# Substitutions in a nanobody against a Chloroflexota nucleotidyltransferase

A lone tryptophan sits among the leucines and charged side chains that make up this largely helical site. The target is a nucleotidyltransferase from a Chloroflexota bacterium, possibly a single domain of it, and the binder is a nanobody. Nothing here is measured in a lab: every structure and every outcome is a computed prediction.

Target sequence: MVESIDDRLNLARELLQVARDEFAKAEEAKGRAAVIGLRNACGKGWLAALEATNWYFLMQGVSESQLPENDRGRKYFAAQYMDRSMRRAYLEMRETFHIDGYYDASVDFDDMPRHFSELEEYIDAMEESGRNGSG

Starting nanobody: DVQLVESGGGLVQAGGSLGLSCAASGTTFNIVLPGWYRQAPGKQREMVATSSDTGVLLYADSAKGRFTISRDNAKNTVYLQMNSLKPEDTAVYYCNYVQLRGDGTLKYYWGQGTQVTVSS

Residues are numbered sequentially along each chain, not by an antibody scheme. Each variant is built on the incumbent, the best design so far, and compared with it.

At the start, the nanobody's framework meets the target's N-terminal stretch. Its CDR2 loop lies along target Val18 and Glu22, while CDR3 reaches target Leu11, Leu47 and Glu51.

## Phe29Ser

Versus the incumbent, the Phe29Ser variant is probably an equally good binder. Neither side chain at this CDR1 position makes steady contact with the target, which may be why so large a change in size passes unnoticed. Binder Leu100 loses its contact with target Leu47 at no evident cost. The starting design remains the incumbent.

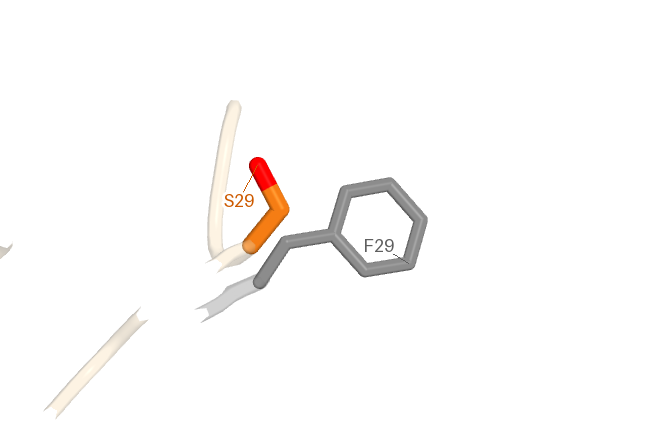
Phe29Ser, with the old side chain in gray and the new one in orange; target residues, blue in these close-ups, are too distant to be drawn here. In every panel, a dashed line is a polar contact in that particular model; only those that persist from model to model count as bonds in the text.

## Thr54Ala

Next to the incumbent, the Thr54Ala variant is predicted to bind worse. In CDR2, Thr54 rests against target Glu22 and hydrogen-bonds to it. Alanine keeps the touch, along with a backbone hydrogen bond to target Lys25, but has no hydroxyl to offer the carboxylate. Binder Ser52 takes up a bond to Glu22 while leaving target Val18, apparently an inadequate replacement. Thr54 stays.

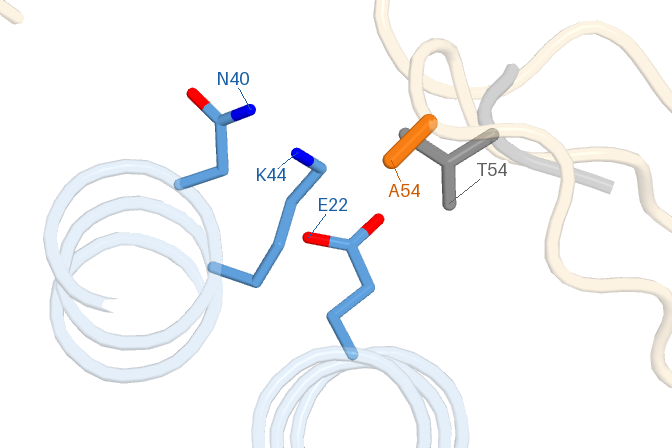
Thr54Ala beside target Glu22, Asn40 and Lys44.

## Thr54Asn

The Thr54Asn variant is expected to bind about as well as the incumbent. The asparagine amide preserves the hydrogen bond to target Glu22 and adds one to target Asn40, although binder Ser52, Val56 and Leu58 each give up some packing. Taken with the alanine result, this suggests that position 54 benefits from a hydrogen-bond donor. With no net gain, threonine is retained.

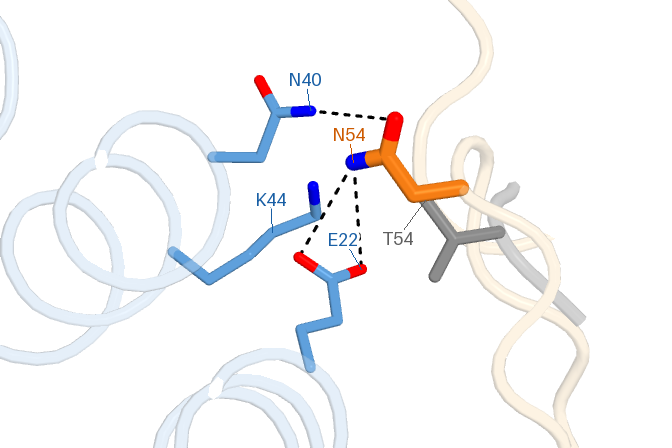
Thr54Asn beside target Glu22, Asn40 and Lys44.

## Leu33Val and Gly104Val

The binder bearing Leu33Val and Gly104Val outperforms the incumbent in the prediction. In CDR1, Leu33 leans on target Leu15, whereas the shorter valine only grazes that area. In CDR3, glycine hardly reaches target Leu47 and Leu50, but valine settles against Leu50. Binder Thr50 also gains a hydrogen bond to target Glu14.

Covering a leucine with a nonpolar side chain is a plausible benefit, though this variant alone cannot apportion the credit. Both substitutions are carried forward.

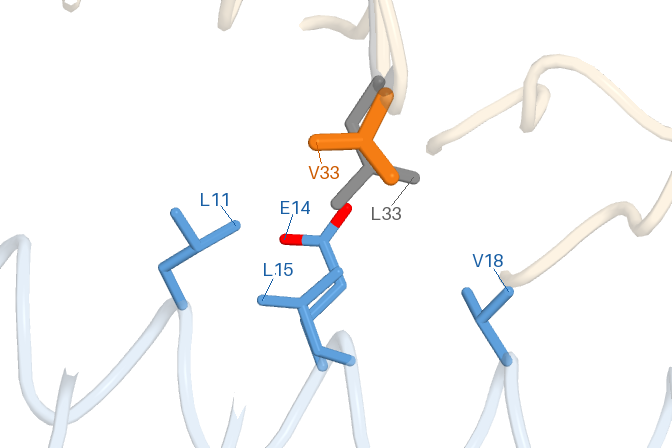
Leu33Val among target Leu11, Glu14, Leu15 and Val18.

## Pro34Met

Versus the incumbent, the Pro34Met variant is probably the stronger binder. Neither residue at this CDR1 position touches the target steadily, and the only contact change is that binder Val56 leaves target Glu22. The contacts do not explain the gain. Removing proline's ring may let the backbone settle differently, but that is conjecture. Met34 joins the incumbent.

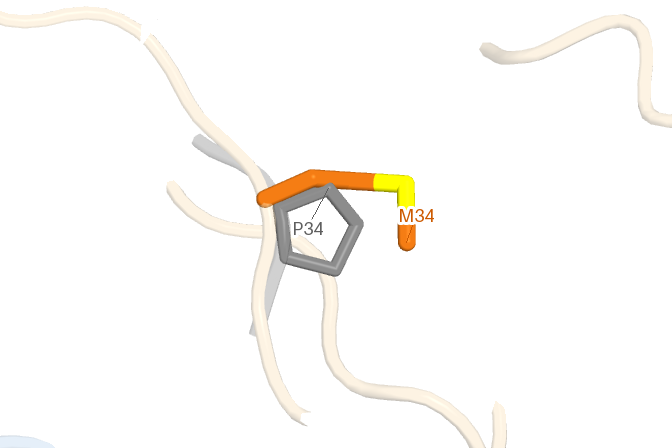
Pro34Met, with no target residue near enough to be drawn.

## Asp53Ser and Thr105Val

Next to the incumbent, the variant with Asp53Ser and Thr105Val is predicted to bind far worse. Asp53 in CDR2 forms a salt bridge with target Lys44, despite lying near the like-charged target Glu22. Serine makes no steady contact. In CDR3, Val105 presses against target Glu69, which threonine only brushes.

Losing the salt bridge is a likely cause, but placing a nonpolar group against a carboxylate could also contribute. Neither substitution is kept.

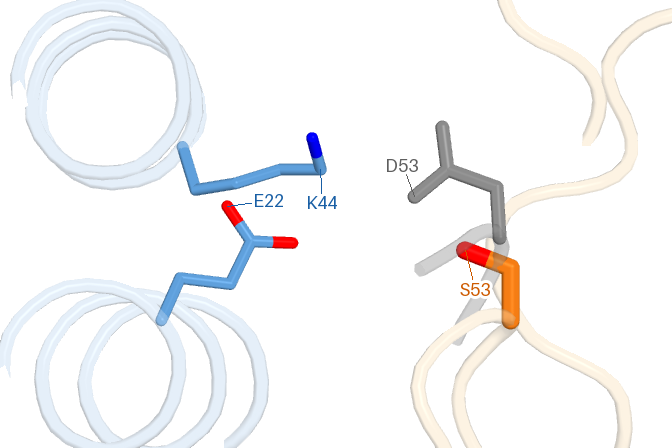
Asp53Ser beside target Glu22 and Lys44.

## Asp53Ile and Leu58Tyr

The variant with Asp53Ile and Leu58Tyr is expected to bind far worse than the incumbent. No reliable bound arrangement emerges, so its contacts cannot be read. Isoleucine cannot pair with target Lys44 as aspartate does, and tyrosine puts a large ring where CDR2's Leu58 fits against target Glu14, Gln17 and Val18. Either change could be responsible, and both are dropped.

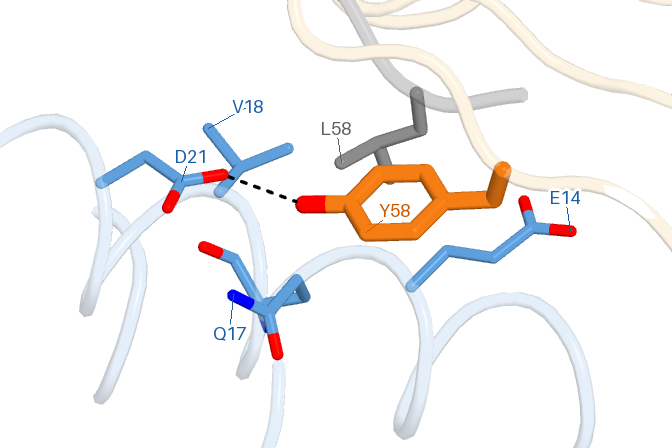
Leu58Tyr with target Glu14, Gln17, Val18 and Asp21.

## Ser52Ile and Leu106Gln

The binder bearing Ser52Ile and Leu106Gln is predicted to underperform the incumbent. In CDR2, Ile52 extends serine's contact with target Val18 to target Leu15. In CDR3, Gln106 abandons leucine's contact with target Glu51, instead touching target Leu50 and hydrogen-bonding to target Trp46 and Asp71.

These contacts belong to a different binding pose, so they are not simple additions to the old interface. The cost cannot be assigned to either substitution, and the incumbent stands.

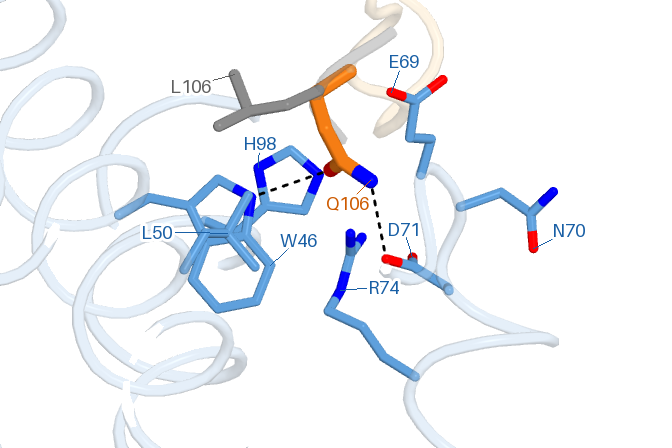
Leu106Gln, with the old binder laid onto the new pose, near target Trp46, Leu50, Asp71 and Arg74.

## Val33Leu

Versus the incumbent, the Val33Leu variant is probably an equally good binder. Restoring the original leucine restores its contact with target Leu15, yet brings no advantage. Position 33 seems indifferent between these side chains, which points to Gly104Val as the likelier source of their earlier joint gain. Val33 stays.

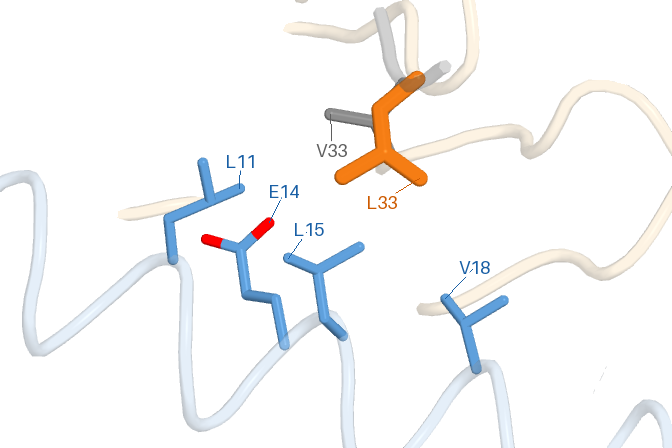
Val33Leu among target Leu11, Glu14, Leu15 and Val18.

## Leu58Phe

Next to the incumbent, the Leu58Phe variant is predicted to bind worse. Phenylalanine meets the same target residues as leucine, Glu14, Gln17 and Val18, and binder Asp103 even gains a hydrogen bond to target Tyr103. No lost contact accounts for the decline. A flat, rigid ring may fit this helix surface less well, which would also be consistent with the variant containing Tyr58. Leucine is retained.

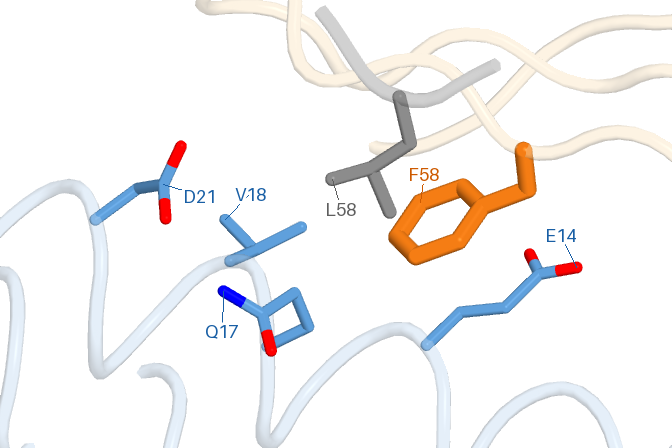
Leu58Phe with target Glu14, Gln17, Val18 and Asp21.

## Leu106Val and Tyr108Phe

The variant with Leu106Val and Tyr108Phe is expected to bind far worse than the incumbent. Val106 keeps contact with target Glu51 and adds target Leu47. Further along CDR3, Phe108 still lies against target Arg8 and Leu11 and reaches target Asp7, but it lacks the hydroxyl through which tyrosine bonds to Glu51.

That hydrogen bond is the clearest loss, since a partly buried carboxylate is costly to leave unpaired. The valine's share remains uncertain, and both substitutions are discarded.

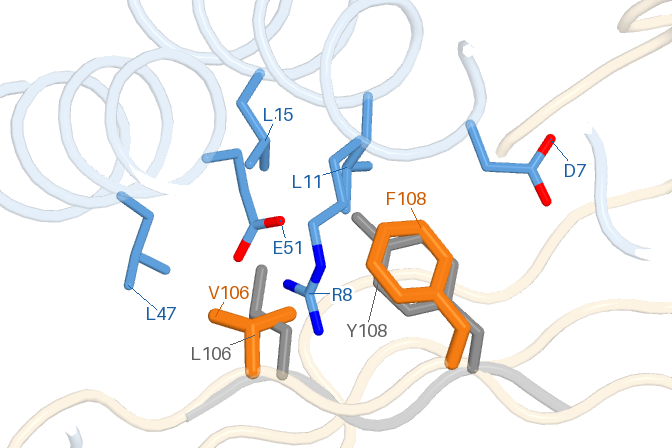
Tyr108Phe and Leu106Val with target Asp7, Arg8, Leu11, Leu47 and Glu51.

## Ser52Pro

The binder bearing Ser52Pro falls far short of the incumbent in the prediction. Proline touches target Val18 as serine does, but nearby binder Val56 loses its own contact with that residue. Proline restricts the backbone and removes an amide hydrogen, so it may distort the CDR2 turn that presents Asp53 and Thr54. Ser52 stays.

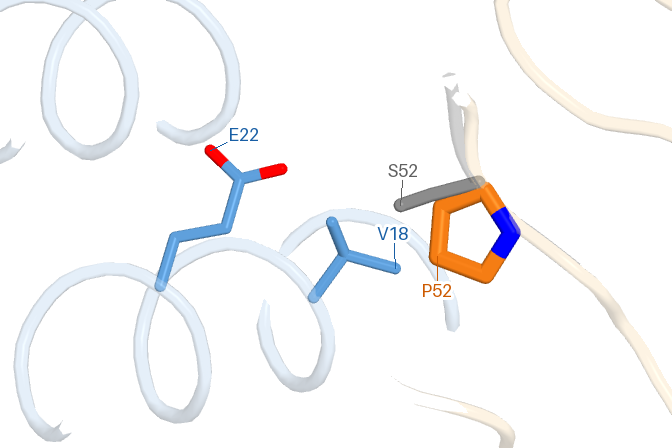
Ser52Pro beside target Val18 and Glu22.

## Asp53Thr and Thr54Asp

Versus the incumbent, the variant with Asp53Thr and Thr54Asp is probably the weaker binder. The negative charge moves one place along CDR2. Thr53 makes no steady contact, while Asp54 takes over the salt bridge with target Lys44. However, it also sits against target Glu22, replacing a hydrogen bond with a meeting of like charges.

The rescued bridge may explain why the decline is smaller than in the earlier variants lacking Asp53. The original pair is retained.

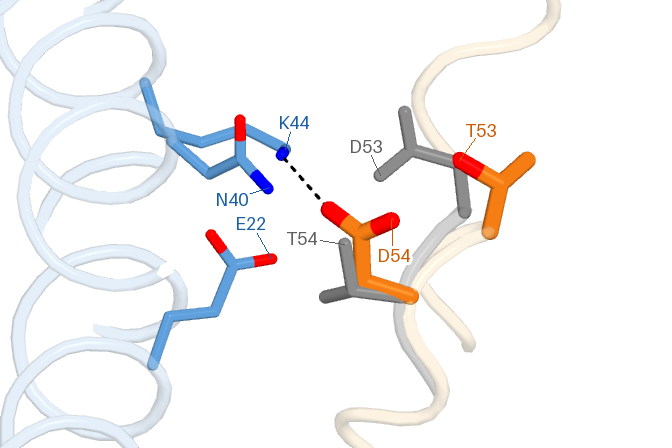
Thr54Asp and Asp53Thr beside target Glu22, Asn40 and Lys44.

## Val104Phe

Next to the incumbent, the Val104Phe variant is predicted to bind better. Where valine reaches only target Leu50, phenylalanine nestles among target Trp46, Leu47, Leu50, His98 and Tyr102, and its backbone hydrogen-bonds to target Arg74. Neighbouring binder Asp103 now touches target Asn70 and bonds to the backbone of target Asp71.

These aromatic and aliphatic walls suit a large nonpolar ring. The progression from glycine through valine to phenylalanine suggests a pocket that rewards being filled. Phe104 is carried forward.

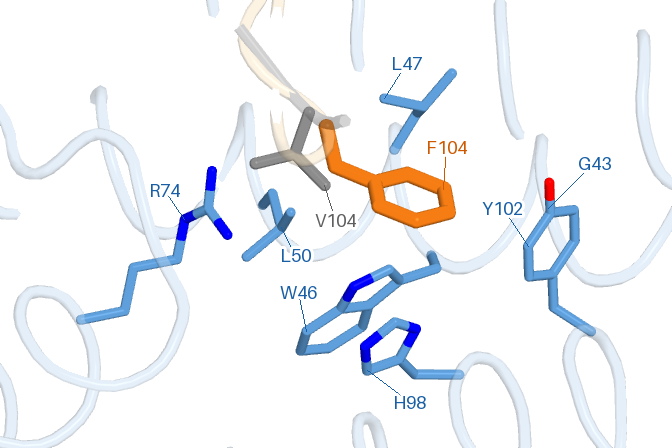
Val104Phe among target Trp46, Leu47, Leu50, Arg74, His98 and Tyr102.

## Leu106Ala

The Leu106Ala variant is expected to bind about as well as the incumbent. Alanine only skims target Leu47 and Glu51, against which leucine rests. Meanwhile, binder Leu100 meets Leu47 and binder Phe104 reaches target Gly43, perhaps compensating.

A large side chain at 106 thus seems dispensable here. That adds suspicion to Tyr108Phe in the earlier pair, although the incumbent has since changed. Leu106 stays.

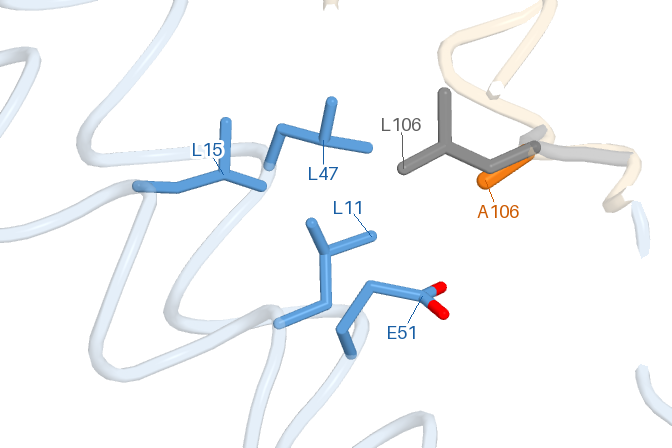
Leu106Ala with target Leu11, Leu15, Leu47 and Glu51.

## Leu100Ile and Tyr108Glu

The binder bearing Leu100Ile and Tyr108Glu is predicted to underperform the incumbent. In CDR3, Ile100 makes firmer contact with target Leu47 than leucine does. Glu108 still touches target Leu11, but loses tyrosine's contact with target Arg8 and its hydrogen bond to target Glu51, and brings negative charge near target Asp7. Binder Thr50 and Ser52 also lose contacts.

Position 108 looks the likelier cause, though it is not tested alone. Neither substitution is kept.

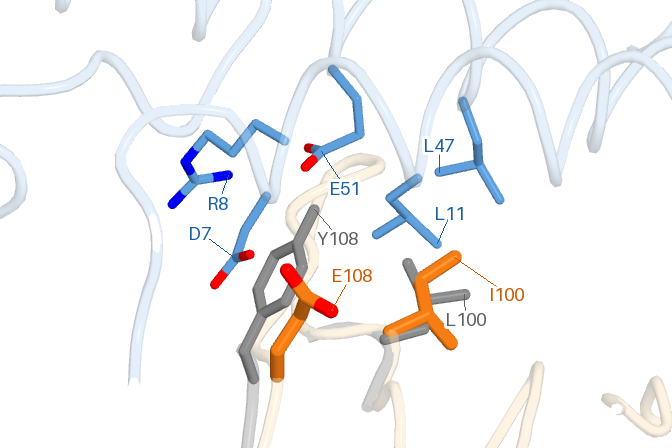
Tyr108Glu and Leu100Ile with target Asp7, Arg8, Leu11, Leu47 and Glu51.

## Asp53Lys

Versus the incumbent, the Asp53Lys variant is probably a far weaker binder. The prediction settles on no dependable pose. Lysine might seem a good partner for target Glu22, but it removes the salt bridge with target Lys44 and would bring positive charges together. This single substitution isolates the importance of position 53 and, with the paired variants, suggests that pairing with Lys44 matters more than avoiding Glu22. Asp53 stays.

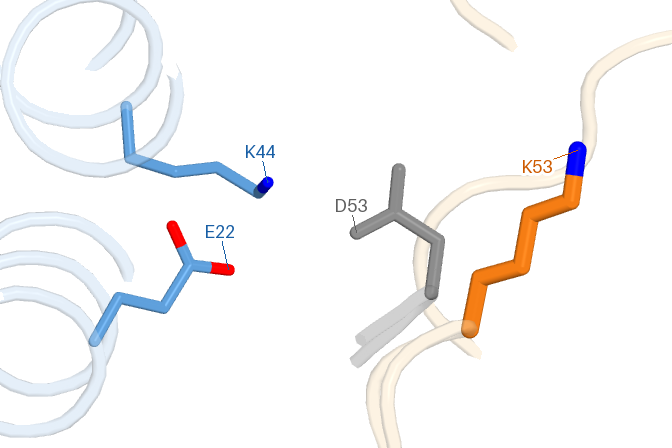
Asp53Lys, with the variant laid onto the earlier design's pose, beside target Glu22 and Lys44.

## The resulting design

The best design overall is the Val104Phe variant, which differs from the start by Leu33Val, Pro34Met and Gly104Phe. It is predicted to bind far better than the starting nanobody, and its interface is modelled with confidence.

Final nanobody: DVQLVESGGGLVQAGGSLGLSCAASGTTFNIVVMGWYRQAPGKQREMVATSSDTGVLLYADSAKGRFTISRDNAKNTVYLQMNSLKPEDTAVYYCNYVQLRGDFTLKYYWGQGTQVTVSS

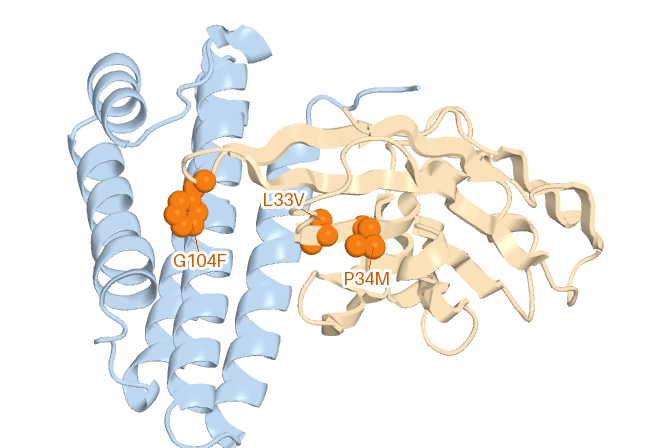
The whole final complex, with the target in pale blue, the binder in pale orange and the side chains that differ from the start as orange spheres.

## What this target wants

In CDR3, the predictions favor a large aromatic side chain at binder position 104, filling the pocket around target Trp46 and Leu50. They also appear to favor tyrosine at 108, with its ring against target Arg8 and Leu11 and its hydroxyl bonded to target Glu51, though that evidence comes from paired substitutions.

In CDR2, they favor aspartate at 53 for target Lys44, a neutral hydrogen-bond donor such as threonine or asparagine at 54 for target Glu22, serine at 52 and leucine at 58. In the framework, binder Tyr37 bonds to target Glu14 and binder Arg45 pairs with target Asp7, but neither is tested by substitution. Methionine is preferred to proline at binder position 34 for reasons the contacts do not reveal, while positions 29, 33 and 106 tolerate the single substitutions tried.

The predictions argue against removing or reversing the charge at 53, placing proline at 52, adding an aromatic ring at 58 and, less certainly, replacing the tyrosine at 108. Acidic side chains that crowd the target's own carboxylates are also suspect unless, like Asp53, they gain a salt bridge without sacrificing a hydrogen bond.